The binder covers a patch of a Staphylococcus GrpB family protein where nonpolar helical side chains lie beside the C-terminal tail. A polar loop and a stretch of strand border this patch, along with a few charged residues.

Target: MTIKIESYNPNWCTQYQIEQSLLQSILGSALLEIHHIGSTSIPQLKAKPIIDILCVVSDIRLIDAFNQDMLNIGYNPLGEYGLSGRRFFVKTANSQNEHTHHLHIFDVHNQNQIIRHLAFRDYLREHPKDAKRYEELKERLACIHSQDRHAYTNGKSAFIKEIEQQAQRYFNLTY

Starting design, a helical minibinder of 64 residues: MRKDPLQQLAWAAEQLGRPVDELVRAVESNDEALERWIAEVAPNAEPEVLMVLHFTHHRWHKDQ

Computed backbone of the complex, before any changes:
Amino acid sequence: MTIKIESYNPNWCTQYQIEQSLLQSILGSALLEIHHIGSTSIPQLKAKPIIDILCVVSDIRLIDAFNQDMLNIGYNPLGEYGLSGRRFFVKTANSQNEHTHHLHIFDVHNQNQIIRHLAFRDYLREHPKDAKRYEELKERLACIHSQDRHAYTNGKSAFIKEIEQQAQRYFNLTY
Amino acid sequence: MRKDPLQQLAWAAEQLGRPVDELVRAVESNDEALERWIAEVAPNAEPEVLMVLHFTHHRWHKDQ
């Protein structure tokens, strides 16, 4: 599938809210917090139209028991998918792997990962010039690597690390 | 959309063995008062607890 960066769509917030309600009904009392994260959560920012969601749960070990319920609503469980302590799910719109939602679930004790994601989002929401630089990078990478998702993702890595460091300083998160 | 991470402060309070209301007051105070409170009450807090305190402190004052 070709990588396409789209103009900010205010309906992304509505799509998140719909999914928030669905996930709350499935996860019940295990769910402590749910957040819209990633590029679609940042106003005015062009992004791939994939809704990234962060869930904070009371005990990550309980989440594997929900895998069938998650499958029933279109979320494929991928386990930790390269990040220890995470449960990662992908929802697709059709048989050819059009991702619509990415779900990141973390234990409430894993505040390091929770705050890393929230601080990245909040920093970019508050720093439009840096958000614009991120957008321009993503547009260039989508043009160069339109058929290579790995190269696109790898090309963003240095900028993401830079923003994470800026967010750590801005929110006073280094000790 | 939820803007107030009360669960994060409740978690931090549990880690410190302190009432959540005490953490709320510390987070609502100015920068100097927060750092004095941390030094006096939580000098050995794990990094994750400090992250919660500083992140929620920043968000509280941004929202005011």
């Amino acid at each position: 599938m070709t990588i396409k960066i789209e103009s900010y769509n205010p309906n992304w917030c509505t799509q998140y809210q719909i999914e928030q309600s669905l996930l709350q009904s499935i996860l019940g009392s295990a769910l402590l917090e749910i957040h819209h994260i990633g590029s679609t959560s940042i106003p005015q920012l062009k992004a791939k139209p994939i809704i990234d969601i962060l869930c904070v749960v009371s005990d990550i070990r309980l989440i594997d028991a929900f895998n069938q319920d998650m499958l029933n609503i279109g979320y494929n469980p991928l386990g930790e998918y390269g990040l220890s302590g995470r449960r990662f799910f992908v929802k697709t719109a059709n048989s050819q792997n059009e991702h619509t939602h990415h779900l990141h679930i973390f234990d409430v004790h894993n505040q390091n990962q929770i705050i890393r994601h929230l601080a990245f989002r909040d920093y970019l929401r508050e720093h439009p010039k840096d958000a614009k630089r991120y957008e321009e990078l993503k547009e260039r990478l989508a043009c160069i690597h339109s058929q290579d998702r790995h190269a696109y993702t790898n090309g963003k890595s240095a900028f993401i690390k830079e923003i994470e460091q800026q967010a750590q300083r801005y929110f006073n998160l280094t000790y | 959309m939820r803007k107030d991470p009360l669960q994060q402060l409740a978690w931090a309070a549990e880690q410190l063995g302190r009432p959540v209301d005490e953490l709320v007051r510390a987070v609502e105070s100015n920068d100097e008062a927060l750092e004095r409170w941390i030094a006096e009450v939580a000098p050995n807090a794990e990094p994750e607890v400090l992250m919660v305190l500083h992140f929620t402190h920043h968000r509280w004052h941004k929202d005011q």

Every structure and outcome here reflects how a computer model sees the interface, and none comes from the bench. Each step mutates the parent, meaning the best design so far, and is compared with it.

The first step is M51K, in the binder's fourth helix, where methionine rests against target residues N112, I115 and Y175. The mutation is predicted to diminish binding and is dropped. Lysine hydrogen-bonds to N112 and touches L173 and Y175 but leaves I115, so the new bond may not repay the lost nonpolar contact.

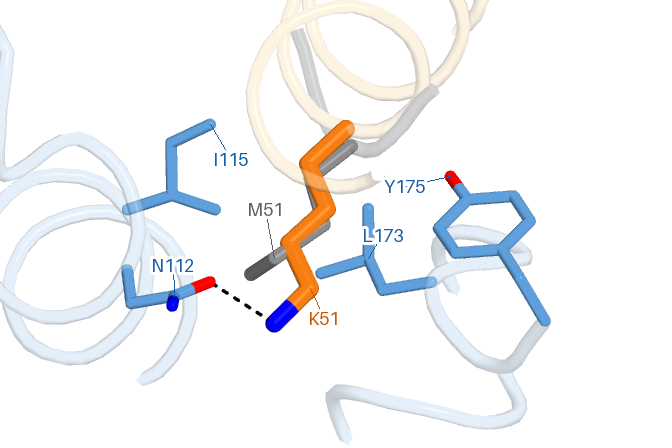
M51K, with the old side chain in gray, the new one in orange and target residues N112, I115, L173 and Y175 in blue. The close-ups each come from a single predicted structure, whose polar contacts are dashed; the text counts only contacts that most of the models share.

E48Q changes a glutamate on the same helix that leans on the target's Q111. This variant is predicted to bind better and becomes the parent. Glutamine lies against Q111 and N112 and hydrogen-bonds to the target backbone at H109, Q111 and N112. An amide can donate hydrogen bonds as well as accept them, which probably suits this backbone better than a carboxylate does.

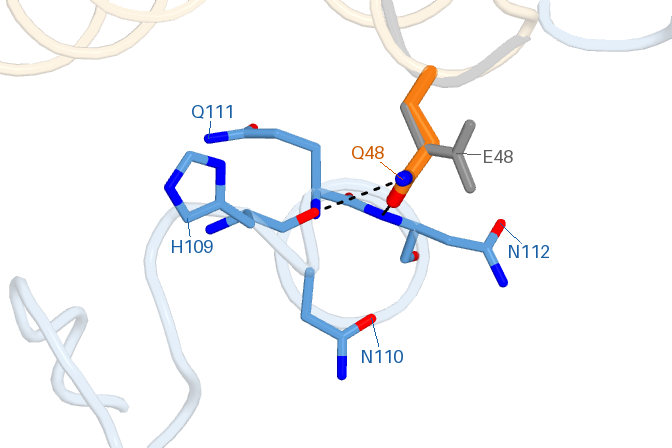
E48Q beside target residues H109, N110, Q111 and N112.

L50F replaces a leucine that contacts the target's terminal Y175 through both packing and a backbone hydrogen bond. The result is a far poorer predicted binder, and leucine stays. The variant cannot be placed reliably on the target, so crowding by the larger ring is only a guess.

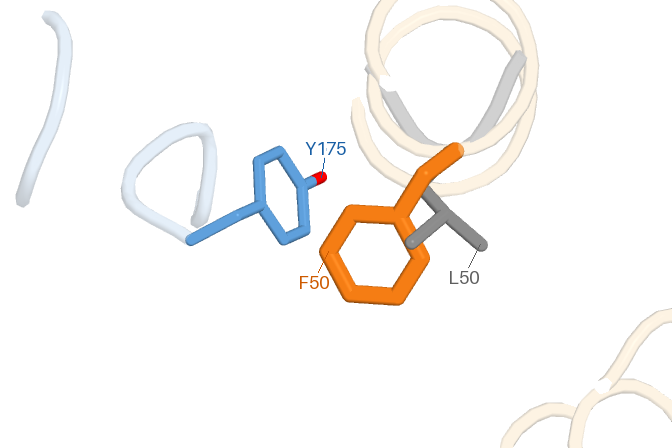
L50F overlaid on the parent's pose, next to target Y175.

H54V alters another contact with the tail: the histidine lies against the target's N172 and Y175, hydrogen-bonding to Y175 and to the N172 backbone. Valine is predicted to destabilize the complex severely and is not kept. No dependable arrangement emerges. A short, branched side chain may fail to reach the tail, and it is also a weak helix former.

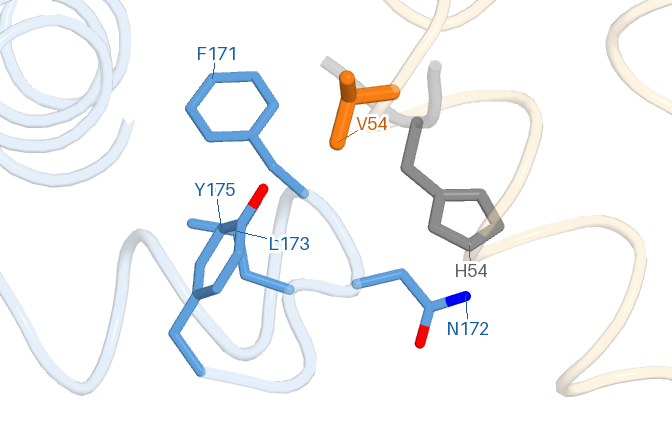
H54V with target residues F171, N172, L173 and Y175.

Over on the first helix, W11H swaps out a tryptophan that covers target V108, H109 and Q111 and hydrogen-bonds to H109. The variant is predicted to bind far worse, leaving the parent unchanged. Its position on the target is uncertain, but the smaller, more polar ring presumably cannot cover as much of the loop.

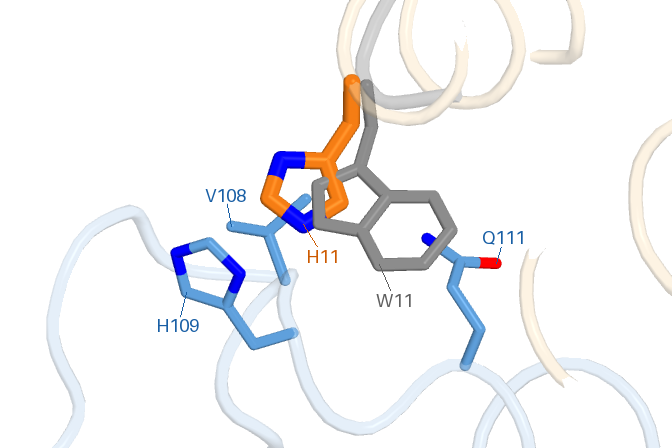
W11H overlaid on the parent's pose, with target V108, H109 and Q111.

F55M comes at the nonpolar patch, where the fourth helix sets phenylalanine among target I115, L118, A119 and F171. Methionine makes a poorer predicted binder and is set aside. It trades L118 for L173, while the binder's H58 shifts a hydrogen bond from target Y170 to E126 and its P47 meets target Y175. A flexible chain likely fills this patch less well than a flat ring.

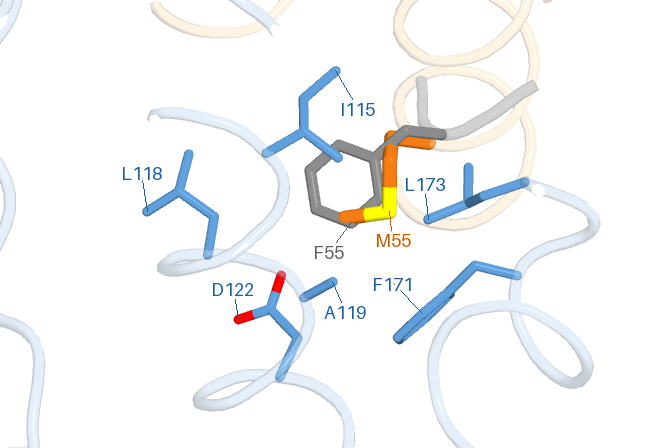
F55M among target residues I115, L118, A119, F171 and L173.

Q7I changes a first-helix glutamine that, in this parent, touches E33 on the target's strand. The mutation is predicted to boost binding and is carried forward with E48Q. Isoleucine contacts both L32 and E33, plausibly offering a better nonpolar partner for the leucine and for the aliphatic stem of the glutamate.

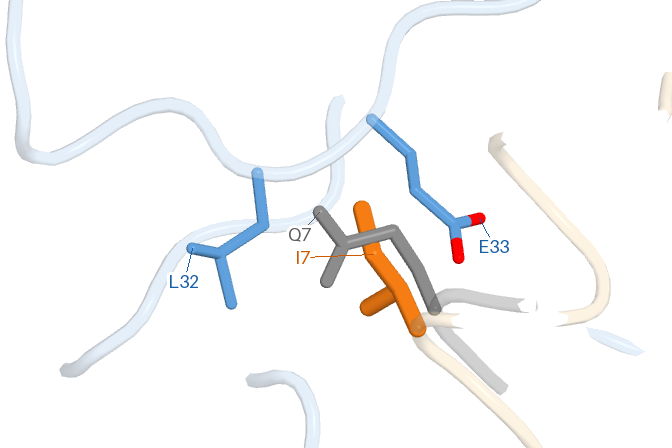
Q7I beside target residues L32 and E33.

M51K+F55W changes two neighbors together: the methionine on target N112, I115 and Y175, and the phenylalanine on I115, L118, A119 and F171. The pair is predicted to diminish binding sharply and is discarded. There is no trustworthy pose to inspect. Lysine was already unfavorable in the starting design, but this step cannot divide the blame between the two mutations.

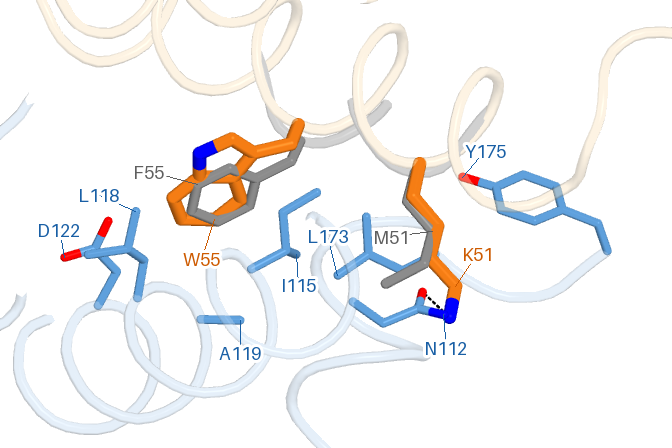
M51K+F55W with target residues including N112, I115, L118 and Y175.

F55L puts an aliphatic side chain in place of the ring that spans target I115, L118, A119 and F171. It is predicted to bind worse, so phenylalanine remains. Leucine reaches only I115 and F171, suggesting that hydrophobicity without enough breadth falls short here. A few contacts appear elsewhere, but binder Q48 loses its bond to the target's H109 backbone and binder M51 leaves N112.

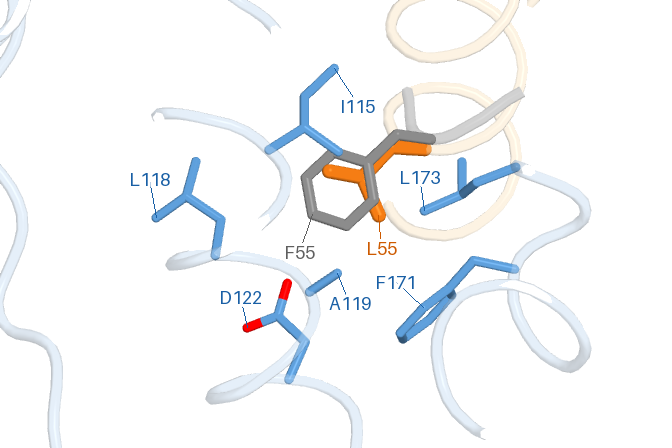
F55L among target residues I115, L118, A119 and F171.

W11L exchanges the tryptophan on target V108, H109 and Q111 for leucine. This is a much poorer predicted binder and goes no further. Leucine still touches V108 and H109, but the Q111 contact and the hydrogen bond to H109 vanish, and binder residues D4, I7 and Q48 each lose a contact too. Taken with the histidine result, this suggests that the loop needs the indole's combination of a broad face and a hydrogen-bond donor.

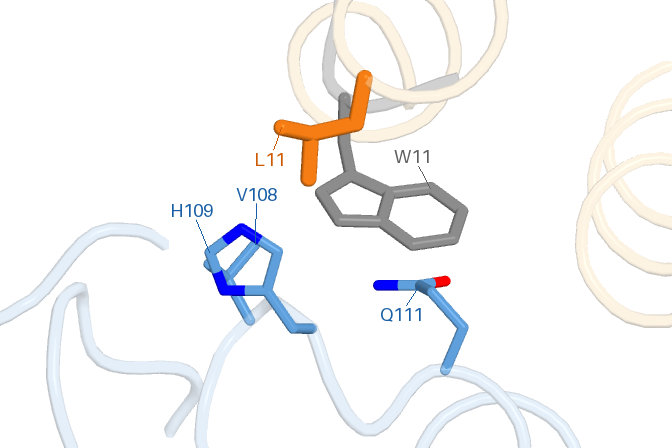
W11L against target residues V108, H109 and Q111.

P5S+H54R combines a change to a first-helix proline, which has no persistent target contact, with one to the histidine bonded to target N172 and Y175. Together they are predicted to stabilize the complex, and both enter the parent. Serine makes no lasting contact either, and arginine keeps only the packing against N172. Binder L50 lets go of Y175, and binder R2 comes near the like-charged target R121. These contacts do not explain the gain, and neither mutation can be credited separately.

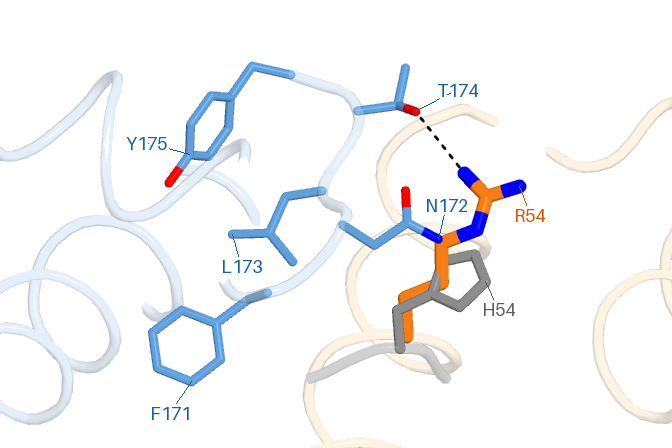
H54R with the target segment from F171 to Y175.

On this new parent comes M51K+F55W again, with the methionine still on target N112, I115 and Y175 and the phenylalanine on I115, L118, A119 and F171. Predicted binding is essentially unchanged, and the parent stands. Lysine hydrogen-bonds to N112 and touches I115 and L173, while tryptophan keeps the old ring's partners and adds D122 and L173. The pair was very costly before P5S+H54R, so its effect depends on the background, perhaps through a changed fit against the tail.

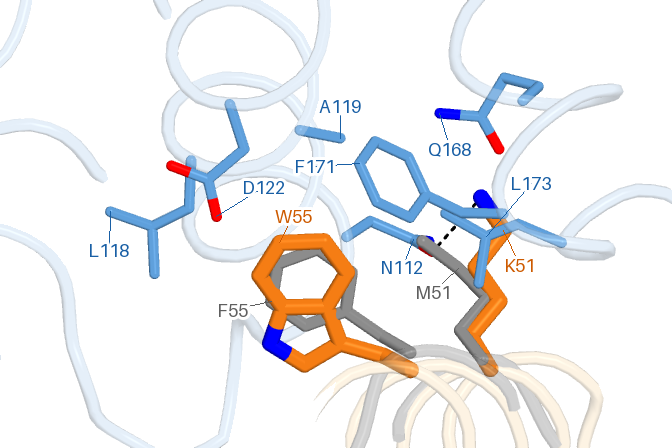
M51K+F55W with target residues including N112, L118, D122, F171 and L173.

F55K introduces a charge where phenylalanine meets target I115, L118, A119 and F171. The mutation is predicted to destabilize the complex greatly and is dropped. The modelled binder finds no convincing placement, and a likely cause is the cost of burying an ammonium group among nonpolar side chains.

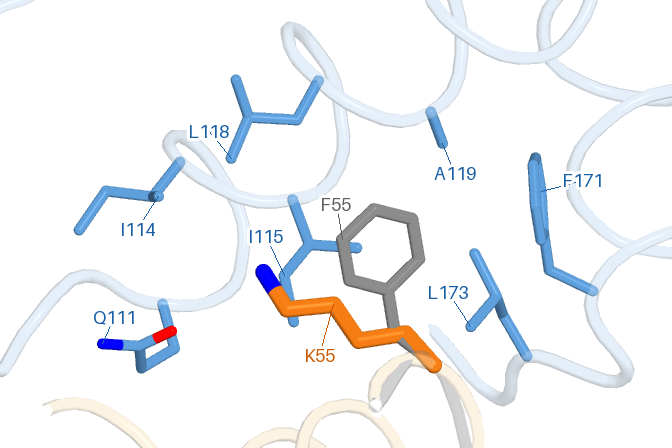
F55K overlaid on the parent's pose, near target I114, I115, L118, A119 and F171.

M51K is now made alone, replacing the methionine that lies on target N112, I115 and Y175. The variant is predicted to bind about as well as the parent, which is retained. Lysine hydrogen-bonds to N112, touches L173 and has a backbone hydrogen bond with Y175. That last bond, absent in the first step, may help offset the loss of I115, though several mutations separate the two backgrounds.

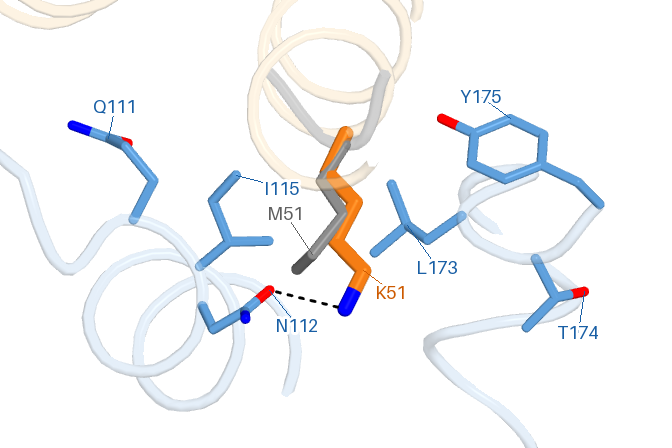
M51K with target residues including N112, I115, L173 and Y175.

F55W by itself enlarges the ring sitting on target I115, L118, A119 and F171. It makes a comparable predicted binder and is not adopted. Tryptophan preserves those contacts and extends to D122. The patch seems to accept either aromatic ring, with no evident reward for the extra bulk.

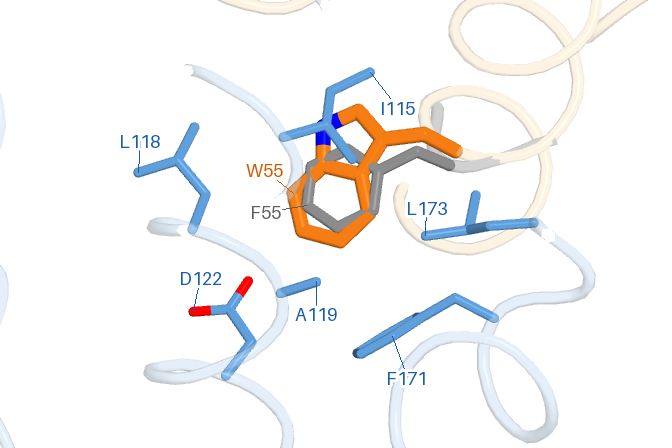
F55W among target residues I115, L118, A119, D122 and F171.

E35I+V52L alters a third-helix glutamate that only grazes target N172 and a fourth-helix valine that rests on target Q111. The double mutant is predicted to bind far worse, and neither change is kept. Isoleucine has no consistent target partner, and leucine contacts I115 instead of Q111. Three binder residues lose hydrogen bonds: Q8 to target Q111, W11 to H109, and Q48 to the H109 backbone. The longer leucine may pry the binder away from this loop, although an effect of E35I cannot be excluded.

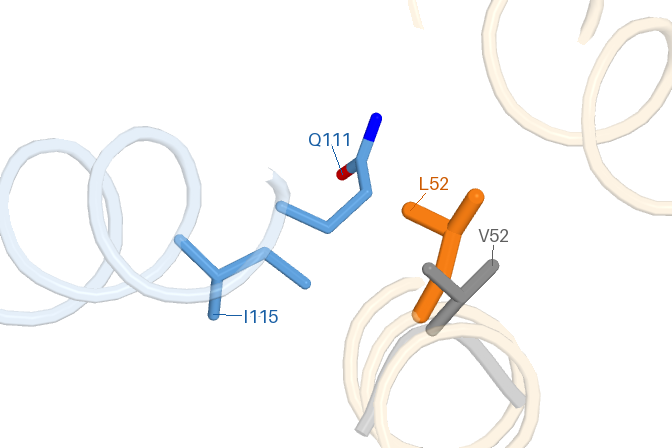
V52L beside target residues Q111 and I115.

The best design overall carries P5S+Q7I+E48Q+H54R. It is predicted to bind far better than the starting design, and its interface is modelled with confidence.

Final design: MRKDSLIQLAWAAEQLGRPVDELVRAVESNDEALERWIAEVAPNAEPQVLMVLRFTHHRWHKDQ

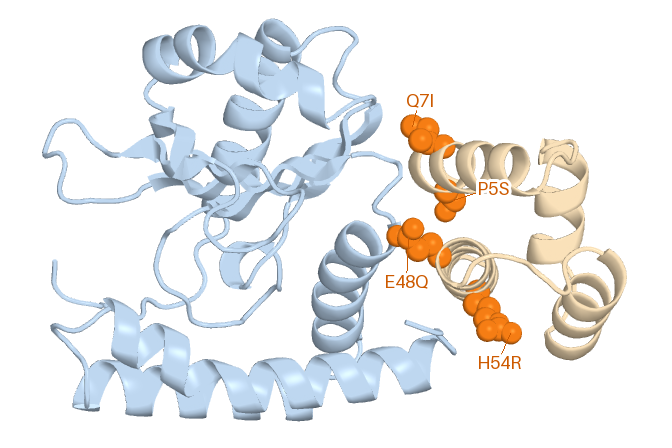
The final complex, with the target in pale blue, the binder in pale orange and the side chains changed by P5S+Q7I+E48Q+H54R as orange spheres.

For this target, the predictions favor two aromatic anchors on the binder. One is tryptophan at position 11, covering target V108, H109 and Q111. The other is phenylalanine at 55, spanning target I115, L118, A119 and F171, where tryptophan does about as well in the final background. They also favor glutamine at 48, whose amide bonds to the target backbone around Q111, and a nonpolar isoleucine at 7 against the strand. Methionine is the dependable choice at 51, since lysine is tolerated only in the background containing P5S+H54R, and arginine at 54 is supported only in company with serine at 5. At the rim, binder R59 and K62 form modelled salt bridges with target D122 and E126, though no step tests them.

The predictions argue against histidine or leucine at 11, an aliphatic residue or especially lysine at 55, phenylalanine at 50, valine at 54, and E35I+V52L, which costs hydrogen bonds around the target's H109 and Q111.